# Antibody replacements against a LuxR-type protein

The target is a Bacillus protein containing a LuxR-type helix-turn-helix domain. The site centres on a helix near its N-terminus, where charged and hydrophobic side chains lie side by side.

Target sequence: MKRMLTERELEVAIYVAKGLTDAEISRKIYVSPRRISTIINHIKEKWHIHSRVELGILVYHYGFIDAPLFSNKESHLFEKVAQ

Starting antibody Fv: VH: EVQLVESGGGLVQPGGSLRLSCAASGFTSFWYSDNWVRQAPGKGLEWVGEISIDGYRITTHYAESVKGRFTISRDDSKNSLYLQMNSLKTEDTAVYYCARFGLTLSSATGSMIHFSPWGQGTTVTVSS VL: DIVMTQTPLSLSVTPGQPASISCKSSQSLRNNPDSSGLNWVLQKPGQSPQRLIYENEFRDSGVPDRFSGSGSGTDFTLKISRVEAEDVGVYYCMQSLKGRTFGQGTKLEIK

Backbone model:
Amino acid sequence: MKRMLTERELEVAIYVAKGLTDAEISRKIYVSPRRISTIINHIKEKWHIHSRVELGILVYHYGFIDAPLFSNKESHLFEKVAQ
Amino acid sequence: EVQLVESGGGLVQPGGSLRLSCAASGFTSFWYSDNWVRQAPGKGLEWVGEISIDGYRITTHYAESVKGRFTISRDDSKNSLYLQMNSLKTEDTAVYYCARFGLTLSSATGSMIHFSPWGQGTTVTVSS
Amino acid sequence: DIVMTQTPLSLSVTPGQPASISCKSSQSLRNNPDSSGLNWVLQKPGQSPQRLIYENEFRDSGVPDRFSGSGSGTDFTLKISRVEAEDVGVYYCMQSLKGRTFGQGTKLEIK
Repeated sequence: MKRMLTERELEVAIYVAKGLTDAEISRKIYVSPRRISTIINHIKEKWHIHSRVELGILVYHYGFIDAPLFSNKESHLFEKVAQ
Repeated sequence: EVQLVESGGGLVQPGGSLRLSCAASGFTSFWYSDNWVRQAPGKGLEWVGEISIDGYRITTHYAESVKGRFTISRDDSKNSLYLQMNSLKTEDTAVYYCARFGLTLSSATGSMIHFSPWGQGTTVTVSS
Repeated sequence: DIVMTQTPLSLSVTPGQPASISCKSSQSLRNNPDSSGLNWVLQKPGQSPQRLIYENEFRDSGVPDRFSGSGSGTDFTLKISRVEAEDVGVYYCMQSLKGRTFGQGTKLEIK
């Protein structure tokens, strides 16, 4: 049995990996917050994980997104801290 | 504005082989599942097979009627999907469509949209 | 193998009136309690197929809201609240739980 996500599950997983909250996802795809929570739980079950952090890591690991967390305005911040 | 264009159809004798191509254009994000679907003359739609991402690997699945005779592959460098058809039978006569089922990323809004593009179809005729 | 059975196979509707198409599967299409692997596809005359509905109830991008899908388990329905001339064509249900399987199609015509 494959652990393949449905289209809706994949869409939600990608938004979670992009840092959206359940409320933000709910407004973006017109699905209730309760249903967003249910979808996230099914993703966790399919992927045998327990947390949003793990979910985001797997979305990146499977190649569904690049790592967009370091934009031009964020790269300035990280360079300053490292010095 | 993703477009799929099939090519490679033609007339072939039973037992022959043919390779269909599906070229994708219009830059988009990675697709969920790429499929071949056929339609015999005057008949309904029949799924042939898919190539999909199953977590961290690419997998293929086929309708029982074509299993062992047809092979689906991708060439990501050419943004192309292929259907290799061997041991063709008269019942394989159909219009063959490629289709993507899944998500695309709107460059205008940065939002994902559920859009399932289909090509125009290419005709395969298997007859003596 | 999952068999998909559509009724009716042909439907003639007066413009502005509702239409309803039934689809039954030989086994449950439930993916989870809130999700079914059931899709609706339209092929307009002389055109390639296009998806209307995915996961039973969700419209594909650009599909008018007069189209709606409902049902669960093995029984599914596509409804068109107000049929328009552009809606003519052949409607297919398609399961996507185990591979993909189409129903026989329902031809919709305008009276």

Every structure and binding effect here is inferred by computation, not observed. Numbering runs sequentially along each chain. Binder residues carry VH or VL, and all others belong to the target. Each candidate is built from and compared with the working design, initially the starting Fv.

## Candidate 1

Q: VH I53 grazes target M4, while VH H114 in CDR-H3 hydrogen-bonds to E7 and E11. True or false: VH I53S + VH H114K loosens binding.

A: True, predicted binding is weaker. No reliable pose emerges to explain why, but a positive charge facing two glutamates evidently guarantees nothing.

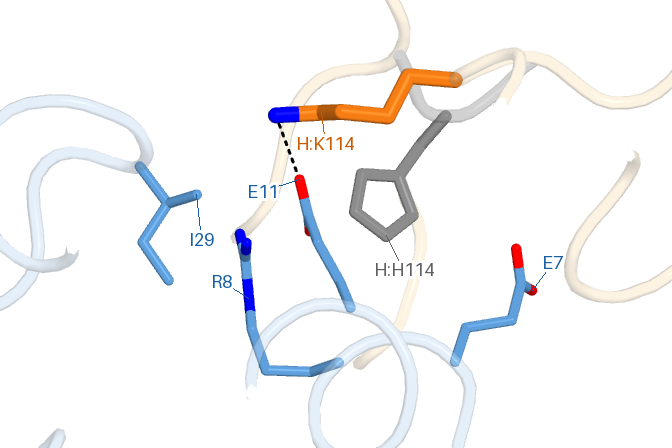
VH H114K near target E7, R8 and E11, with the old side chain gray, the new one orange and target residues blue. In every panel, a dashed line is a polar contact in that particular model; only those that persist from model to model count as bonds in the text.

## Candidate 2

Q: VH L103 in CDR-H3 rests against L10 and E11, while framework VL Y54 contacts E7 and hydrogen-bonds to R8. What's the verdict on VH L103Q + VL Y54T?

A: Unfavorable: much weaker predicted binding, with no dependable pose. Polar glutamine may suit L10 poorly, and threonine may lack tyrosine's reach.

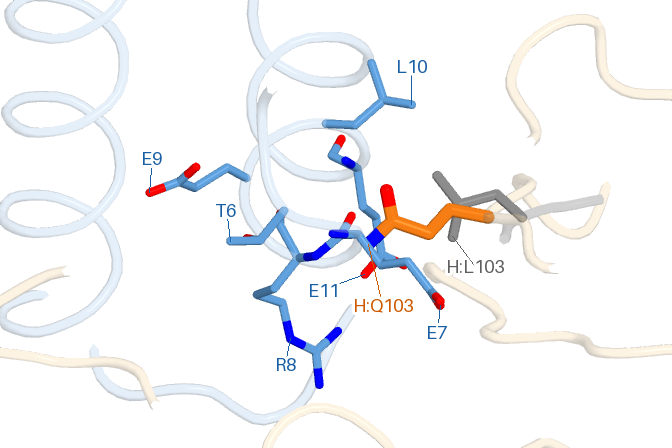
VH L103Q, overlaid on the earlier pose, near target L10 and E11.

## Candidate 3

Q: VH G102 brushes E7, and VL E55 in CDR-L2 hydrogen-bonds to T6 and the backbone of E7 and R8. Would you expect VH G102A + VL E55D to destabilise the complex?

A: No, predicted stability stays about the same. The shorter aspartate loses those bonds, but in a shifted pose VH F30 meets F64 and VL N31 meets T6, perhaps compensating. Neither replacement is kept.

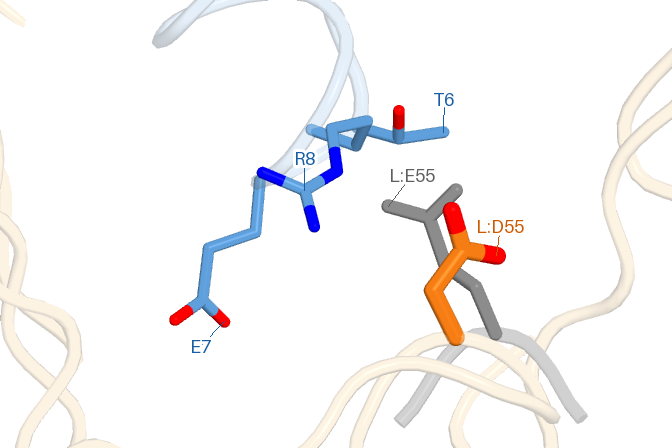
VL E55D beside target T6, E7 and R8.

## Candidate 4

Q: VH W31 in CDR-H1 has no lasting contact, while VL N32 in CDR-L1 hydrogen-bonds to E9 and touches H42. Does VH W31Y + VL N32D damage binding?

A: It doesn't; predicted binding improves, and both enter the working design. The pose shifts, settling the tyrosine among M4, L5, L10, W47, Y62 and F64, with hydrogen bonds to W47 and the L5 backbone. A ring with a polar tip plausibly suits this hydrophobic patch, outweighing the aspartate's like charge near E9, though neither replacement is tested alone.

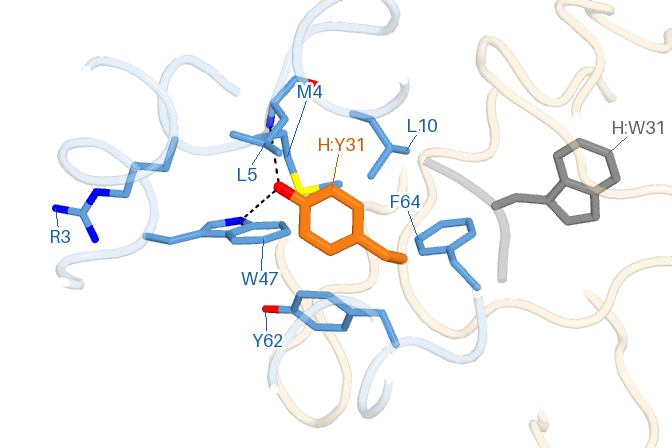
VH W31Y among target L5, L10, W47 and F64, with the old binder overlaid on the new pose.

## Candidate 5

Q: In CDR-H1, VH T28 skims Y62 and G63, and VH Y32 skims M4. Is VH T28I + VH Y32T expected to keep, gain or lose binding?

A: It is predicted to lose some. Isoleucine only brushes P68, and threonine finds no steady partner. The pose moves and VH D54 loses its hydrogen bond to Y62, so the cost may be indirect.

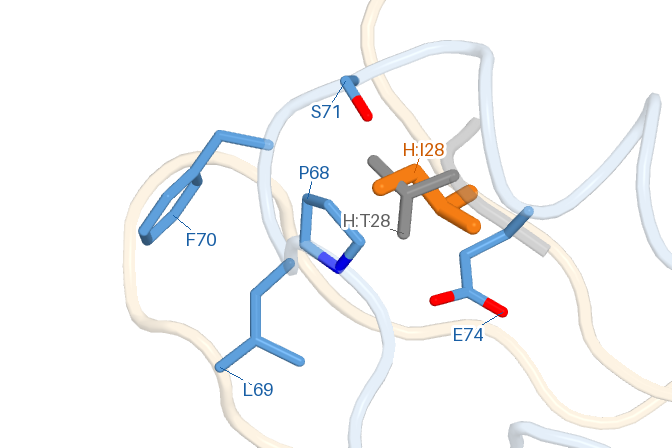
VH T28I near target P68, with the old binder overlaid on the new pose.

## Candidate 6

Q: VH T28 lies at the edge of Y62 and G63, and VL Y54 leans on E7. True or false: VH T28G + VL Y54F loosens binding.

A: True, modelled binding is weaker. Phenylalanine still meets E7, but glycine makes no lasting contact, and the shifted pose loses the backbone hydrogen bond between VH F30 and Y62. A more flexible CDR-H1 may be responsible.

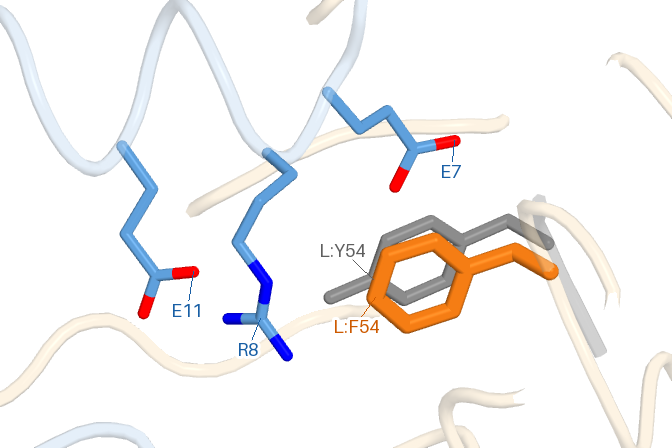
VL Y54F beside target E7, R8 and E11.

## Candidate 7

Q: VH T28 grazes Y62, while the VH F30 backbone and VH D54 in CDR-H2 hydrogen-bond to it. What's the verdict on VH T28N + VH F30Y + VH D54M?

A: Unfavorable: weaker predicted binding. Asparagine sits idle, tyrosine reaches I14, F64 and I65, and methionine meets M4, Y62 and F64. This packing may not repay the hydrogen bonds lost at Y62 and between VH Y31 and L5.

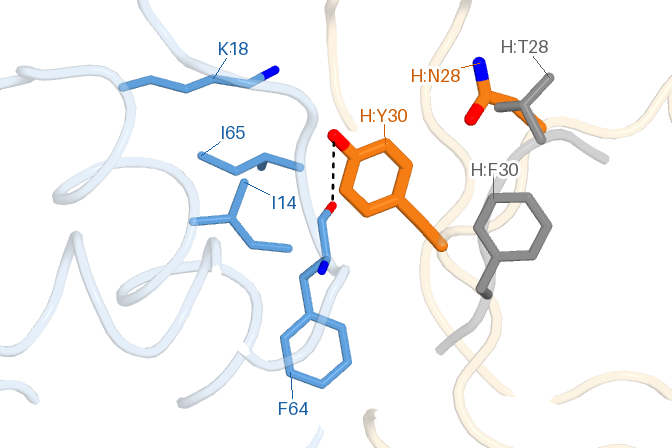
VH F30Y + VH T28N with target I14, F64 and I65, the old binder overlaid on the new pose.

## Candidate 8

Q: VL F58 in CDR-L2 lies against R8, and VL K98 in CDR-L3 has no steady partner. Would you expect VL F58W + VL K98V to destabilise the complex?

A: Yes, it is predicted to be less stable. Tryptophan adds contacts with V31 and R35, while valine adds none. The larger ring may drive the accompanying pose shift, which costs CDR-H1 its hydrogen bonds to Y62 and W47.

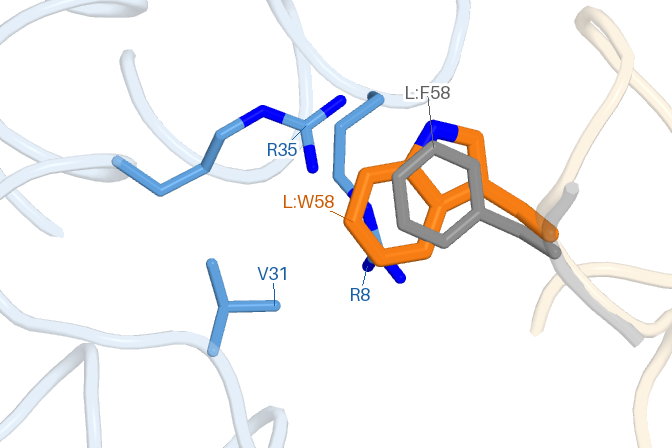
VL F58W near target R8, V31 and R35, with the old binder overlaid on the new pose.

## Candidate 9

Q: VH H114 hydrogen-bonds to E7 and E11, and VL D32 touches H42 close to E9. Does VH H114R + VL D32N damage binding?

A: It does; predicted binding suffers greatly. Arginine forms salt bridges with E7 and E11, and asparagine regains the E9 hydrogen bond. Repulsion from nearby R8 is possible, but these contacts don't explain so large a loss.

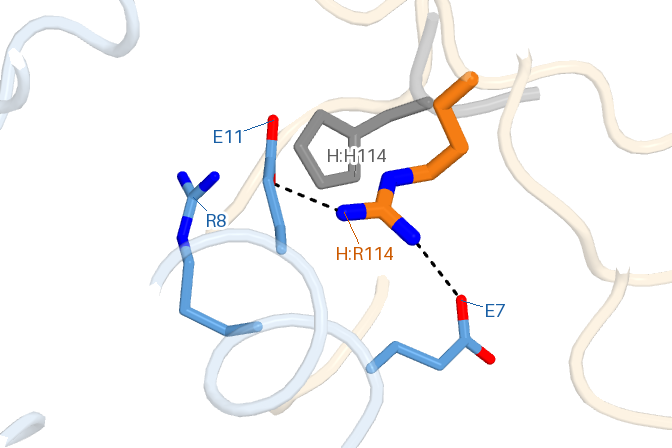
VH H114R near target E7, R8 and E11, with the old binder overlaid on the new pose.

## Candidate 10

Q: VH L103 presses on L10 and E11, and VL S35 brushes T6. Is VH L103R + VL S35W expected to keep, gain or lose binding?

A: A large loss is predicted, without a trustworthy pose. Arginine may fit poorly against hydrophobic L10, although tryptophan's bulk could also interfere.

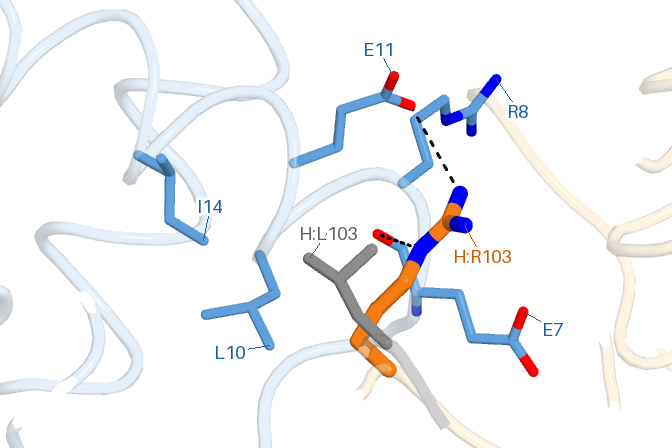
VH L103R beside target L10, E11 and I14.

## Candidate 11

Q: VH T28 skims Y62 and G63, while VL E55 hydrogen-bonds to the backbone of E7 and R8. True or false: VH T28I + VL E55R loosens binding.

A: True, computed binding is far weaker, and no convincing pose appears. Backbone amides at the start of a helix favor negative charge, making arginine the likelier culprit, though VH T28I also features in an earlier loss.

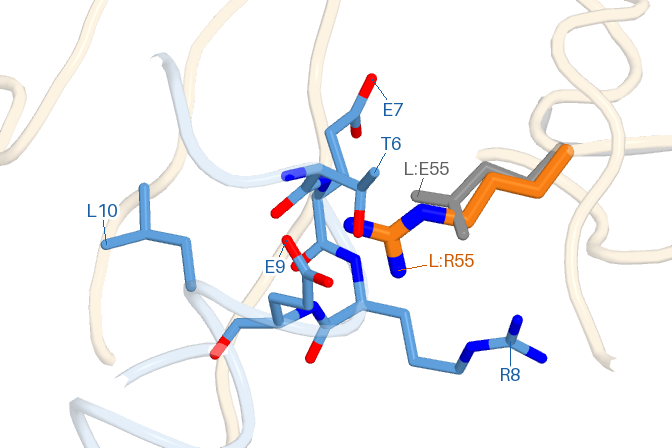
VL E55R, overlaid on the earlier pose, near target T6, E7 and R8.

## Candidate 12

Q: VH S29 touches F64, and VH F30 rests on Y62 with a backbone hydrogen bond. What's the verdict on VH S29G + VH F30N?

A: Indifferent: no real predicted change, so the working design stands. Packing thins but the backbone bond survives, suggesting the phenyl ring is dispensable.

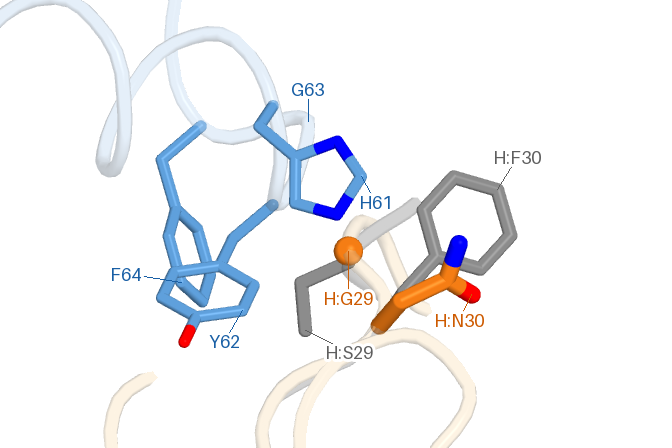
VH S29G + VH F30N beside target Y62, G63 and F64.

## Candidate 13

Q: VH F30 contacts Y62, and VH M112 in CDR-H3 lies against E11, I14 and Y15. Would you expect VH F30N + VH M112V to destabilise the complex?

A: No, it is predicted to be more stable, and both are carried forward. Each keeps its partners, while VH L103 gains contacts with E7 and I14. Compact valine may let the loop sit closer, though it is not tested alone.

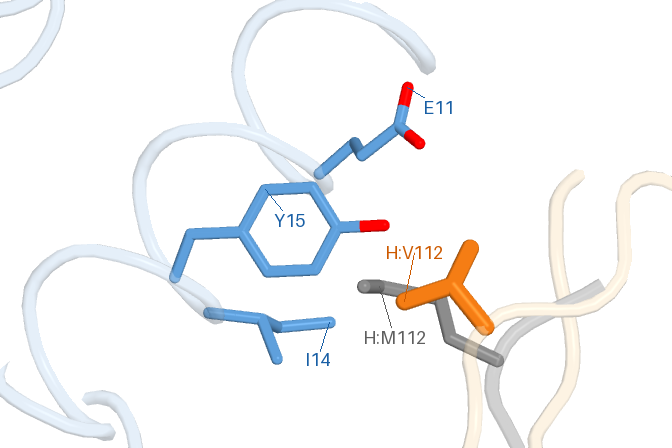
VH M112V against target E11, I14 and Y15.

## Candidate 14

Q: VH L105 in CDR-H3 touches F64, VH H114 hydrogen-bonds to E7 and E11, and VL D32, near E9, now forms a salt bridge with R3. Does VH L105Y + VH H114R + VL D32N damage binding?

A: It doesn't; predicted binding improves, and all three are kept. Tyrosine meets I14 and K18, arginine bridges E7 and E11, and asparagine hydrogen-bonds to E9. In the shifted pose, VH N30 bonds to D66 and the G63 backbone. The last two replacements fare badly in candidate 9, so their effect seems to depend on the tyrosine, the intervening VH F30N + VH M112V, or both.

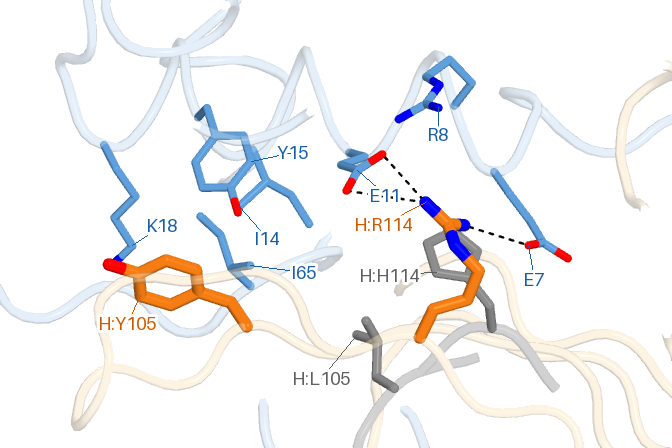
VH H114R + VH L105Y near target E7, E11, I14 and K18.

## Candidate 15

Q: VH D54 now forms a salt bridge with R3 and touches M4 and F64, while VH G55 skims Y62 through F64. Is VH D54Y + VH G55A expected to keep, gain or lose binding?

A: It is expected to lose some. Tyrosine hydrogen-bonds to the R3 and L5 backbone, and alanine meets Y62. Losing the salt bridge, along with the bonds from VH N30 to D66 and VH Y31 to L5, probably outweighs these gains.

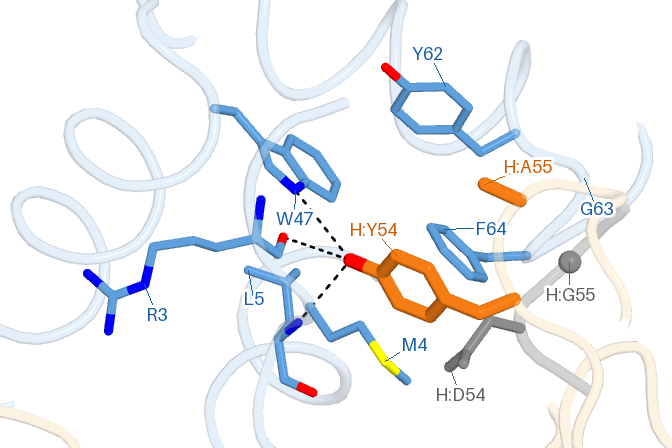
VH D54Y + VH G55A near target R3, L5, Y62 and F64.

## Candidate 16

Q: VH Y31 nestles among R3, E7, L10 and F64, hydrogen-bonding to the L5 and E7 backbone, while VH I58 has no steady contact. True or false: VH Y31H + VH I58L loosens binding.

A: True, predicted binding weakens. Histidine merely grazes F64, leucine stays unengaged, and the shifted pose loses hydrogen bonds to R3 and D66. The smaller, more polar ring probably cannot fill tyrosine's place.

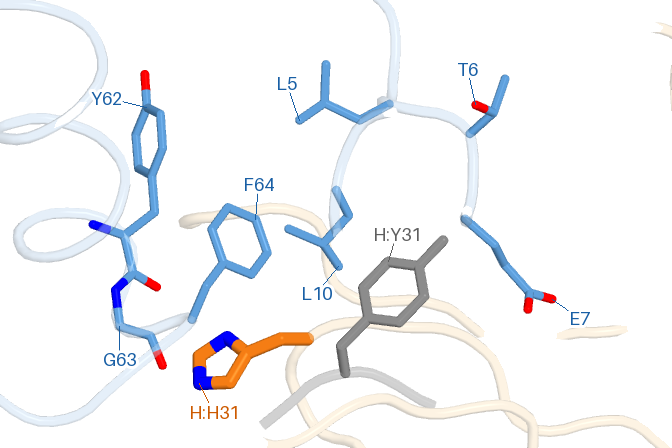
VH Y31H near target L5, E7, L10 and F64.

## What this target wants

Candidate 14 is the best overall, with far better predicted binding than the start. It carries VH F30N + VH W31Y + VH L105Y + VH M112V + VH H114R, with VL back at its starting sequence.

Final design: VH: EVQLVESGGGLVQPGGSLRLSCAASGFTSNYYSDNWVRQAPGKGLEWVGEISIDGYRITTHYAESVKGRFTISRDDSKNSLYLQMNSLKTEDTAVYYCARFGLTYSSATGSVIRFSPWGQGTTVTVSS VL: DIVMTQTPLSLSVTPGQPASISCKSSQSLRNNPDSSGLNWVLQKPGQSPQRLIYENEFRDSGVPDRFSGSGSGTDFTLKISRVEAEDVGVYYCMQSLKGRTFGQGTKLEIK

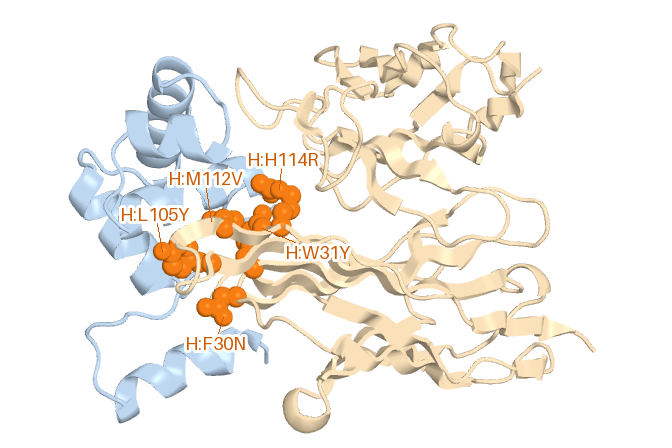
The final complex, with the target pale blue, the binder pale orange and side chains that differ from the start as orange spheres.

Along the target's first helix, the predictions favor hydrophobic packing from CDR-H3: leucine at VH 103 against L10, valine at VH 112 against I14 and Y15, and tyrosine at VH 105 against I14 and K18. They also favor tyrosine at VH 31, which both packs near L10 and F64 and hydrogen-bonds to the backbone.

Around this core, they favor polar partners: acids at VH 54 for R3 and at VL 55 for the start of the helix, and asparagine at VH 30 for D66. Target E7 and E11 accept histidine at VH 114, while arginine is favored only in the final combination.

The predictions argue against polar or charged residues at VH 103, positive charge at VL 55, a smaller ring at VH 31, and added bulk that sacrifices existing hydrogen bonds. Because every candidate combines replacements, each of these preferences remains an inference.